Side-chain swaps in a nanobody designed against a Ruminococcus RNA-binding protein

The target is an RNA-binding protein from Ruminococcus sp., or possibly one domain of it.

Target sequence: MKTAVNVSKGLIVRATAGRESGRLFVITETENQYCMIADGKSRKLSSPKRKNPRHLQFTEKCVDLNNMTDRKLKKILSQYSEELT

Starting nanobody, numbered sequentially rather than by an antibody scheme: QVQLQESGGGLVQAGGSLRLSCAASGSTSGFNQAGWYRQAPGKQRELVAVIVRERTRYADSVKGRFTISRDNAKNTVYLQMDSLRPEDTAVYYCNALFVDERITRYWGQGTQVTVSS

Predicted structure:
Amino acid sequence: MKTAVNVSKGLIVRATAGRESGRLFVITETENQYCMIADGKSRKLSSPKRKNPRHLQFTEKCVDLNNMTDRKLKKILSQYSEELT
Amino acid sequence: QVQLQESGGGLVQAGGSLRLSCAASGSTSGFNQAGWYRQAPGKQRELVAVIVRERTRYADSVKGRFTISRDNAKNTVYLQMDSLRPEDTAVYYCNALFVDERITRYWGQGTQVTVSS
């Protein structure tokens, strides 16, 4: 098992605060202080939202964003499940 | 470079309790997120509990019995495990995520928990 892994583009995240709490997104870009996130729905790939990492739960699942569309992304996220409540 | 060290595992009878600790060293900042995973022999690793800032989430199988908490001064995350069952037997791994120049996830090496009937 790798002891250290950088978070990268495509990682599925869950909002943990605010109006979007509980909703799923993918990271489209990372900065040292911020993430850009999209879900193909309210936050389209062409217009991602800037989000504080402190308000995200980072999962272990990555999505390949090559040739991704808003429709495909929405479907992928709607099918994602994790066993936490 | 951050290192995570789990401790507190062991053998306990069903109905008993254990407290796992995961101490982070080598970090200039506190962790952004931490969690506990477990893996029983022949099974896939599963997420048990996660804490993001002060918000906690749990797997249904442990909710009400396990409590994740953090001590920011010690840069440590805990898993209090009560009402243990034989099906809780697994290697428990801590995982922590730090936001420095990059957002980086770190894993501990694991600690064995064995619950006898």
């Amino acid at each position: 098992m790798k002891t250290a892994v950088n978070v990268s583009k495509g990682l599925i995240v869950r909002a943990t605060a605010g109006r979007e709490s509980g909703r799923l997104f993918v990271i489209t870009e990372t900065e040292n202080q911020y993430c850009m996130i999209a879900d193909g729905k309210s936050r389209k790939l062409s217009s991602p939202k800037r989000k504080n990492p402190r308000h995200l739960q980072f999962t272990e699942k990555c999505v390949d964003l090559n040739n991704m569309t808003d429709r495909k992304l929405k479907k992928i996220l709607s099918q994602y499940s994790e066993e936490l409540t | 470079q951050v290192q995570l060290q789990e401790s507190g595992g062991g053998l306990v009878q069903a109905g008993g309790s254990l407290r796992l600790s995961c101490a982070a060293s080598g970090s200039t900042s506190g962790f952004n997120q931490a969690g506990w995973y477990r893996q029983a022999p022949g099974k896939q690793r599963e997420l048990v509990a996660v804490i993001v800032r002060e918000r906690t989430r749990y797997a249904d199988s442990v909710k009400g019995r396990f409590t994740i908490s953090r001590d920011n001064a010690k840069n440590t995350v805990y898993l209090q495990m009560d009402s243990l069952r034989p099906e809780d037997t697994a290697v428990y791994y801590c995982n922590a995520l730090f936001v420095d120049e990059r957002i980086t996830r770190y894993w501990g090496q694991g600690t064995q928990v064995t619950v006898s009937s």

All structures here are predicted, and every binding outcome is computed from their interfaces rather than measured.

Trial 1 introduces p.Arg57Leu in the nanobody's CDR2 and p.Arg105Ser in CDR3, and ranks far worse than the starting design. Arg57 forms a salt bridge with target Glu82 and hydrogen bonds with target Gln57 and Leu84, none of which a leucine side chain can supply. Arg105 reaches the backbone of target Phe58 and Thr59. The variant has no reliable placement, so its contacts are unknown.

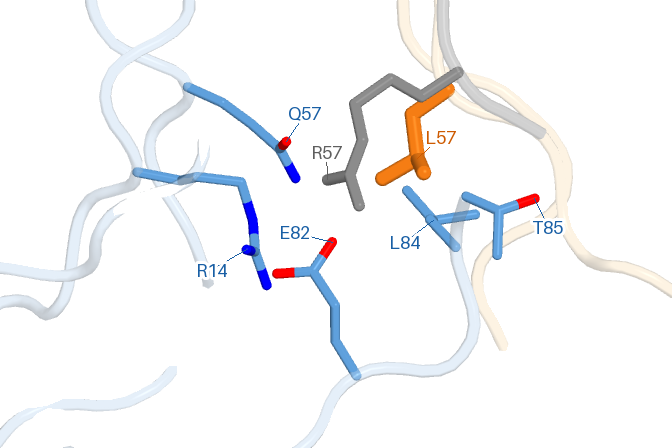
The p.Arg57Leu variant overlaid on the earlier pose near target Arg14, Gln57 and Glu82, with the old side chain gray, the new one orange and target residues blue. Throughout, dashed lines are the polar contacts of just the one model drawn; a bond that most other predictions lack is treated as absent in the text.

Trial 2 pairs p.Arg55Thr with p.Arg57Ile, both in CDR2, and computed binding goes down sharply. Arg55 lies against target Thr16 and hydrogen-bonds to its backbone. Two shorter, branched side chains may lack the reach of the arginines, but the complex is too uncertain to confirm this.

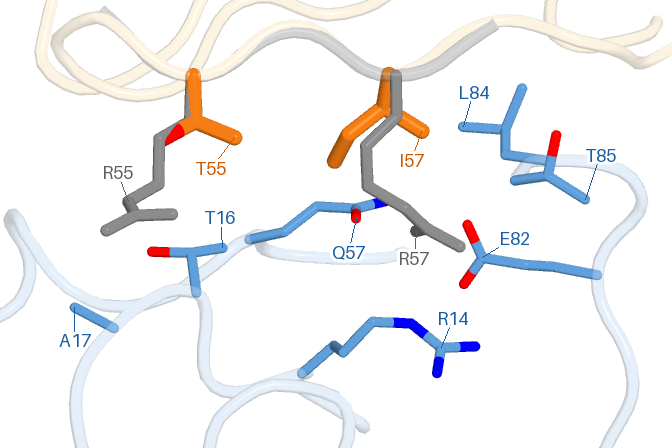
Swaps p.Arg55Thr and p.Arg57Ile overlaid on the earlier pose near target Arg14, Thr16 and Glu82.

In trial 3, p.Gln33Tyr in CDR1 and p.Val99Lys in CDR3 are predicted to diminish binding greatly. Gln33 rests on target Gln57 and Phe58 and hydrogen-bonds to the Phe58 backbone, while Val99 touches target Pro53. A bulky ring and a charge could each disturb this patch, though no dependable pose emerges.

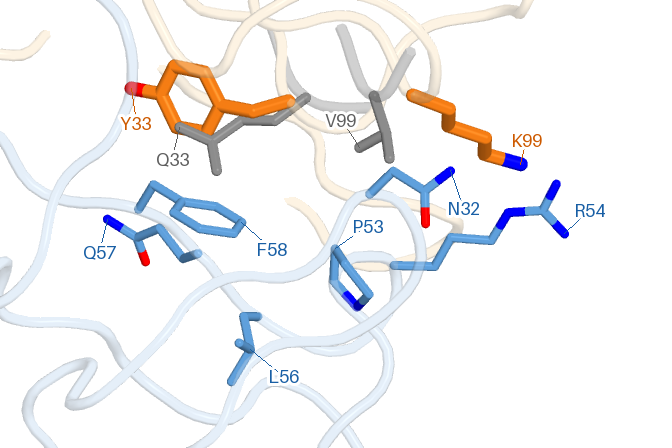
Swaps p.Gln33Tyr and p.Val99Lys overlaid on the earlier pose near target Pro53, Gln57 and Phe58.

Trial 4 combines p.Asn32Tyr, p.Arg57Gln and p.Asp100Tyr, and ranks about level with the starting design, which remains the current lead. In CDR1, Tyr32 adds packing against target Leu56 and Phe58, and Tyr100 in CDR3 only grazes the target. The binder's new Gln57 keeps a hydrogen bond to target Gln57 but gives up the salt bridge. Gains and losses may cancel, and arginine is evidently not indispensable at 57 in this combination.

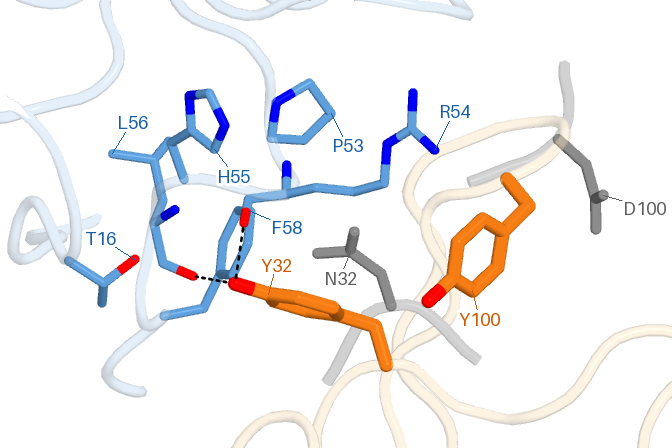
Swaps p.Asn32Tyr and p.Asp100Tyr beside target Arg54, Leu56 and Phe58.

With p.Leu97Gln and p.Tyr106Pro, both in CDR3, trial 5 underperforms badly in silico and yields no trustworthy pose. Leu97 provides nonpolar cover for target Phe58, and Tyr106 lies on target Ala4. Tyr106 also sits between two binder residues whose backbones pair with a target strand, so a proline could distort that pairing.

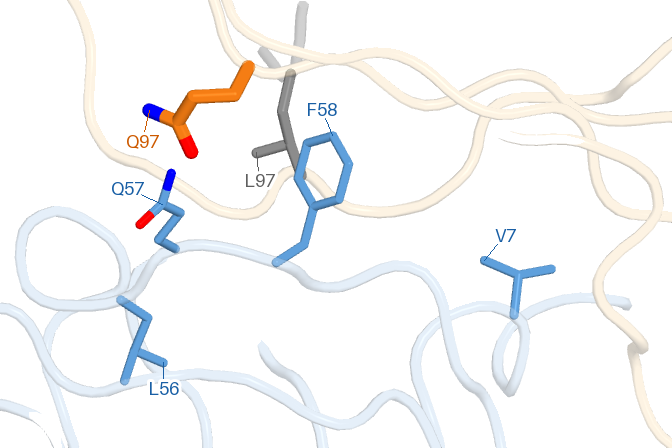
Swap p.Leu97Gln near target Val7 and Phe58.

Trial 6 makes p.Asp100Phe and p.Arg105Met in CDR3 and comes out ahead in the prediction, becoming the current lead. Met105 keeps the backbone hydrogen bond with target Val5 but loses the arginine's bonds to target Phe58 and Thr59. Phe100, like the aspartate, scarcely meets target Asn32. Removing two charges may make the loop easier to bury, but the contacts themselves do not explain the gain.

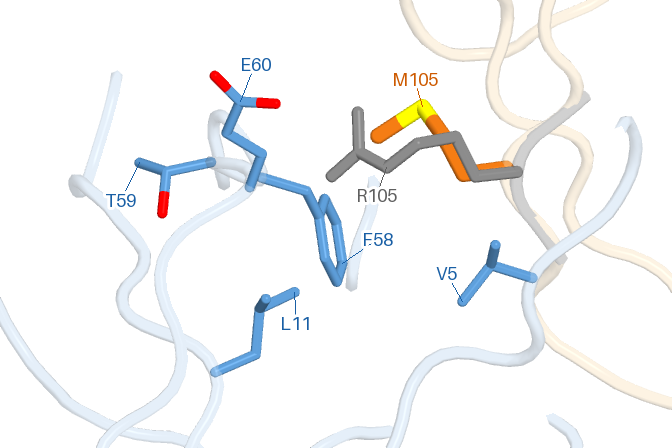
Swap p.Arg105Met among target Val5, Phe58 and Thr59.

Trial 7 applies p.Leu97Gln and p.Ile103Val to this new lead and ranks far worse. Gln97 still meets target Phe58, and Val103 retains the isoleucine's contacts with target Val7, Pro53 and Phe58. The partners are the same, so the cost may lie in the quality of packing: a polar amide now faces an aromatic ring, and valine fills less space.

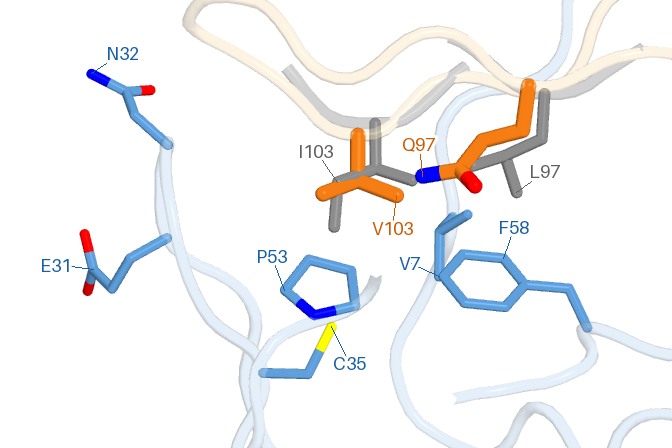
Swaps p.Ile103Val and p.Leu97Gln near target Val7, Pro53 and Phe58.

Trial 8, with p.Asn32Leu and p.Arg55Lys, is predicted to boost binding, and both swaps are carried forward. In the preceding lead, the two positions make only marginal contact. Leu32 now settles against target Pro53, Arg54 and Phe58, a surface whose rings and aliphatic carbons suit a nonpolar side chain. Lys55 hydrogen-bonds to the backbone of target Thr16. Either change could account for the improvement.

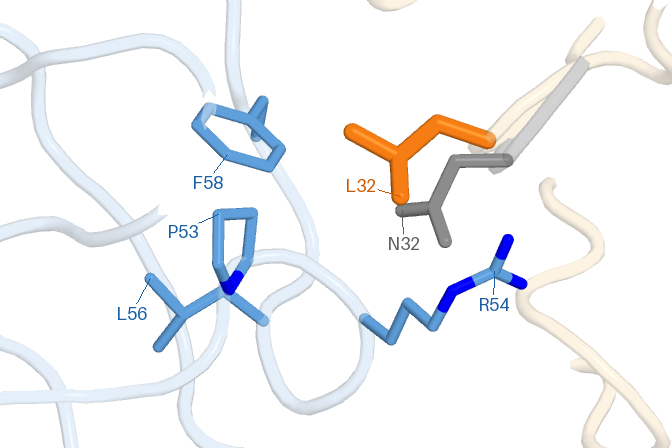
Swap p.Asn32Leu beside target Pro53, Arg54 and Phe58.

In trial 9, p.Ile103Tyr and p.Thr104Leu in CDR3 send computed binding down steeply. Tyr103 extends to target Thr30 and Cys35 and hydrogen-bonds to the backbone of target Glu31. Leu104, however, can only lean on target Asn6, where threonine makes a hydrogen bond, and binder Leu32 loses target Phe58. The lost bond or the cost of burying a hydroxyl may outweigh the added contacts.

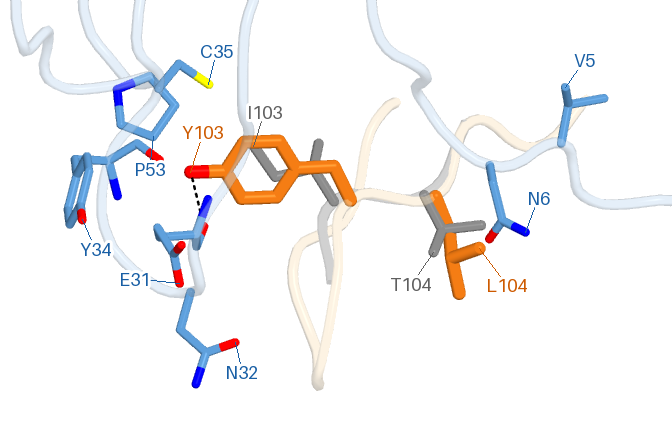
Swaps p.Ile103Tyr and p.Thr104Leu near target Asn6, Glu31 and Cys35.

Trial 10 tests p.Phe100Trp with p.Glu101Leu and comes out behind in the prediction. The backbone of Phe100 hydrogen-bonds to target Asn32 in the current lead, whereas Trp100 and Leu101 only brush that residue. Extra hydrophobic bulk in this part of CDR3 appears to find little to cover.

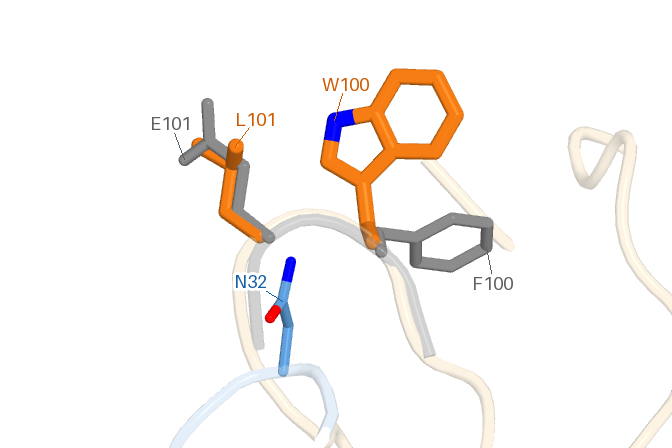
Swaps p.Phe100Trp and p.Glu101Leu near target Asn32.

Trial 11 carries p.Leu32Met and p.Arg57Lys, and underperforms in silico. Met32 touches the same target residues as leucine. Lys57 remains near the like-charged target Arg14 but no longer packs against it or target Thr85, and the hydrogen bond to target Leu84 disappears. Lysine may keep the repulsion without the compensating contacts of arginine's flat guanidinium group.

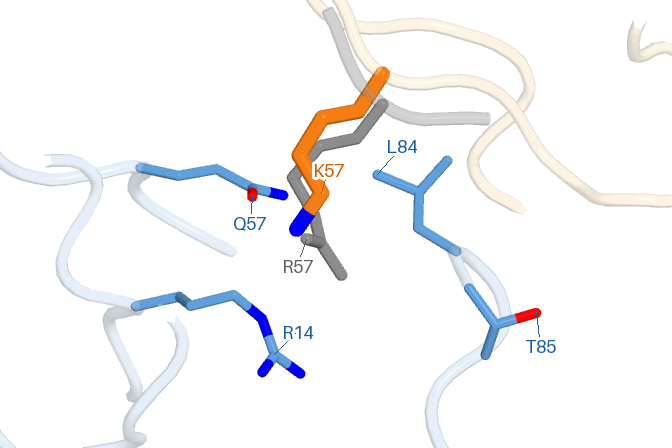
Swap p.Arg57Lys near target Arg14, Leu84 and Thr85.

Trial 12 changes CDR2 with p.Val52Ala, p.Arg57Pro and p.Tyr58Leu, and ranks worse. None of the new residues holds a stable contact. Val52's packing on target Gln57, Arg57's contacts and Tyr58's backbone bond with target Thr85 all vanish, as does the bond from Lys55 to target Thr16. Shorter side chains and a proline's backbone constraint probably loosen this side of the interface.

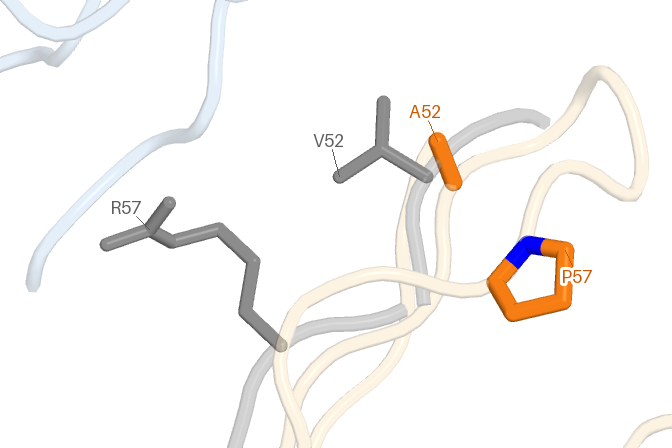
Swaps p.Arg57Pro and p.Val52Ala with the earlier binder overlaid on the new pose and no target residue close enough to draw.

For p.Val52Asp, p.Arg57Ser and p.Tyr106Met in trial 13, computed binding goes down by a wide margin. The swaps put a charge where valine meets target Gln57, shorten the side chain facing target Arg14 and Thr85, and remove the ring over target Ala4. With no credible pose, their effects cannot be separated.

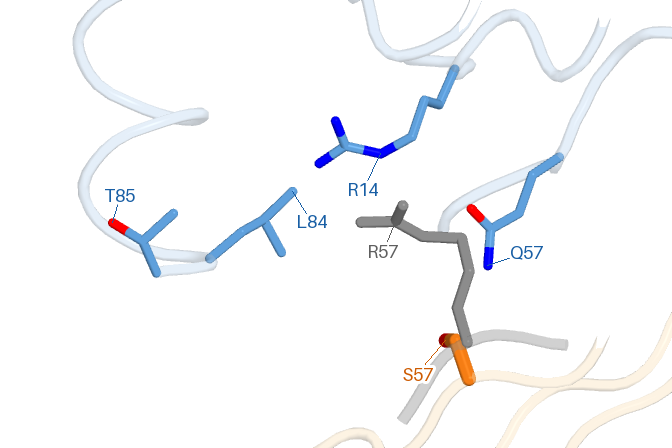
Swap p.Arg57Ser near target Arg14, Gln57 and Thr85.

Trial 14 brings together p.Lys55Tyr, p.Phe100His and p.Ile103Phe, outperforms the current lead in silico and replaces it. Phe103 preserves the backbone bond with target Val7 and the isoleucine's packing, while also reaching target Thr30 and Cys35. Tyr55 rests on target Thr16 in place of lysine's hydrogen bond, and His100 has no lasting contact. Fuller occupation of the largely nonpolar site around 103 is a plausible reason, although that swap is not isolated.

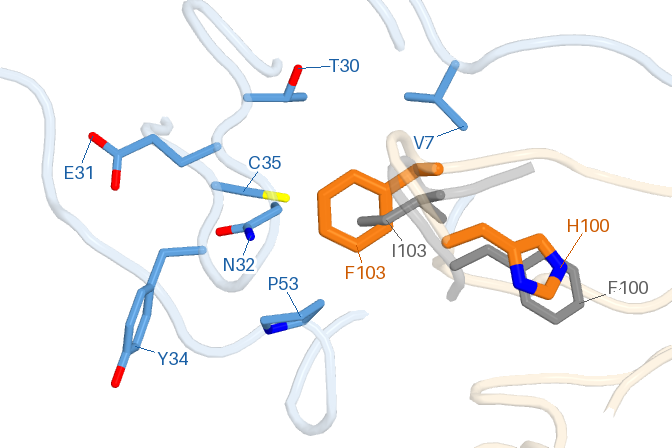
Swaps p.Ile103Phe and p.Phe100His near target Val7, Thr30, Cys35 and Pro53.

Trial 15 adds p.Val52Gln and p.Tyr106Asp, which are predicted to diminish binding severely. In the current lead, Val52 fits against target Leu56 and Gln57, and Tyr106 covers target Ala4. Both replacements are more polar and likely suit these spots poorly, though the variant cannot be placed with confidence.

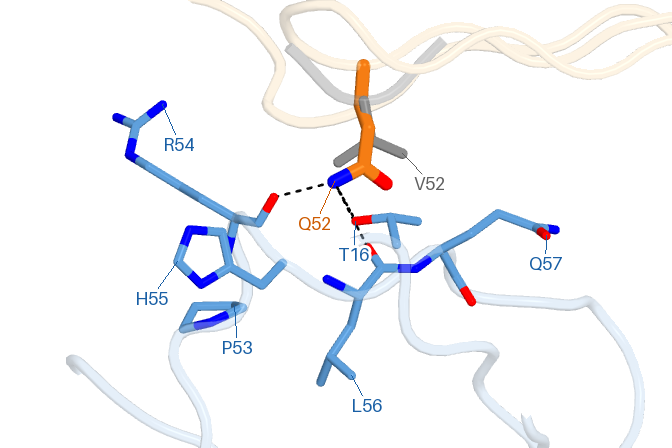
Swap p.Val52Gln near target Thr16, Leu56 and Gln57.

With p.Arg53Lys, p.Leu97His and p.Arg102Asn, trial 16 comes out far behind in the prediction. Lys53 in CDR2 largely gives up the arginine's contact with target Arg54, and Asn102 in CDR3 loses touch with target Asn6. His97 still meets target Phe58. As with glutamine, a more polar residue at 97 accompanies a large drop, but the shortened side chains may share responsibility.

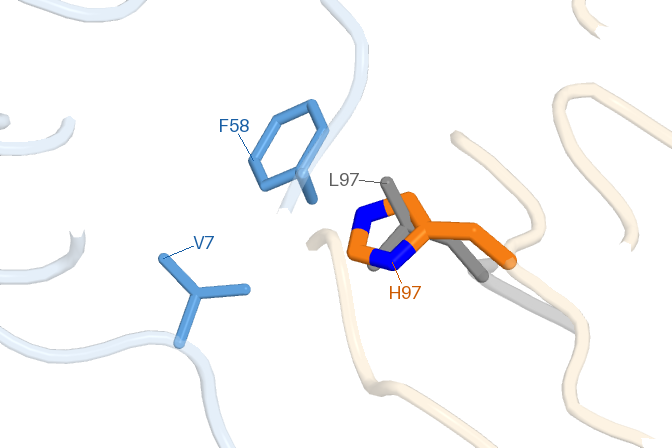
Swap p.Leu97His beside target Val7 and Phe58.

Trial 17 makes p.Tyr55His and p.Phe103Tyr, and ranks worse. His55 stays on target Thr16, and Tyr103 keeps the phenylalanine's contacts while bonding to the backbone of target Glu31. Framework Tyr37 loses its packing on target Glu60. As in trial 9, the extra hydrogen bond comes with no net gain, perhaps because the hydroxyl is costly to bury, although the smaller ring at 55 may also matter.

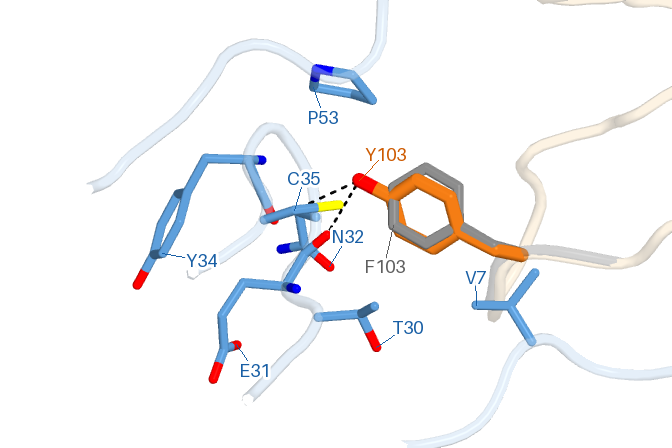
Swap p.Phe103Tyr near target Val7, Glu31 and Cys35.

The best design overall is that of trial 14, which ranks far better than the start and has a confidently predicted interface. Its net swaps are p.Asn32Leu, p.Arg55Tyr, p.Asp100His, p.Ile103Phe and p.Arg105Met.

Final sequence: QVQLQESGGGLVQAGGSLRLSCAASGSTSGFLQAGWYRQAPGKQRELVAVIVREYTRYADSVKGRFTISRDNAKNTVYLQMDSLRPEDTAVYYCNALFVHERFTMYWGQGTQVTVSS

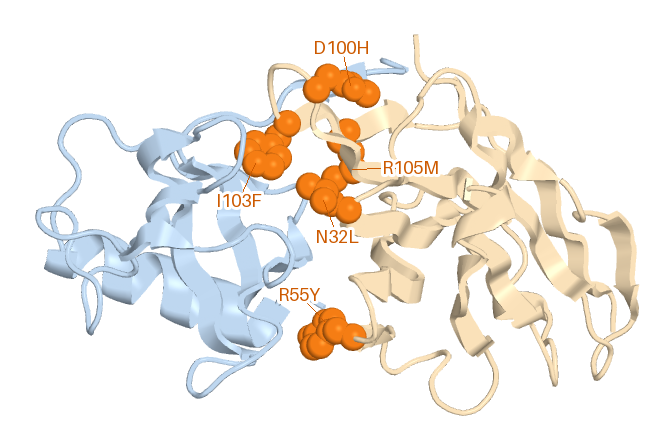
The whole final complex, with the target pale blue, the binder pale orange and side chains that differ from the start as orange spheres.

Against this target, the predictions favor a CDR3 whose backbone at 103 and 105, continued by framework Trp107, pairs with target Val7, Val5 and Thr3. They favor phenylalanine at binder position 103 among target Val7, Thr30, Cys35, Pro53 and Phe58, a hydrogen-bonding threonine at 104 for target Asn6, and tyrosine at 106 over target Ala4. Uncharged methionine serves at 105. Target Phe58 is best met by nonpolar Leu97 and by Gln33, which bonds to its backbone, with Leu32 on nearby target Pro53.

In CDR2, the favored set is compact Val52 against target Leu56 and Gln57, long arginines at 53 and 57, and Tyr55 on target Thr16. Framework Tyr37 and Arg45 engage target Glu60. The predictions disfavor polar residues at 52 and 97, replacement of Tyr106, tyrosine or valine at 103, proline in the contacting segments, and added hydrophobic bulk at 100 and 101 together. Since every trial changes more than one residue, each single-position preference remains an inference.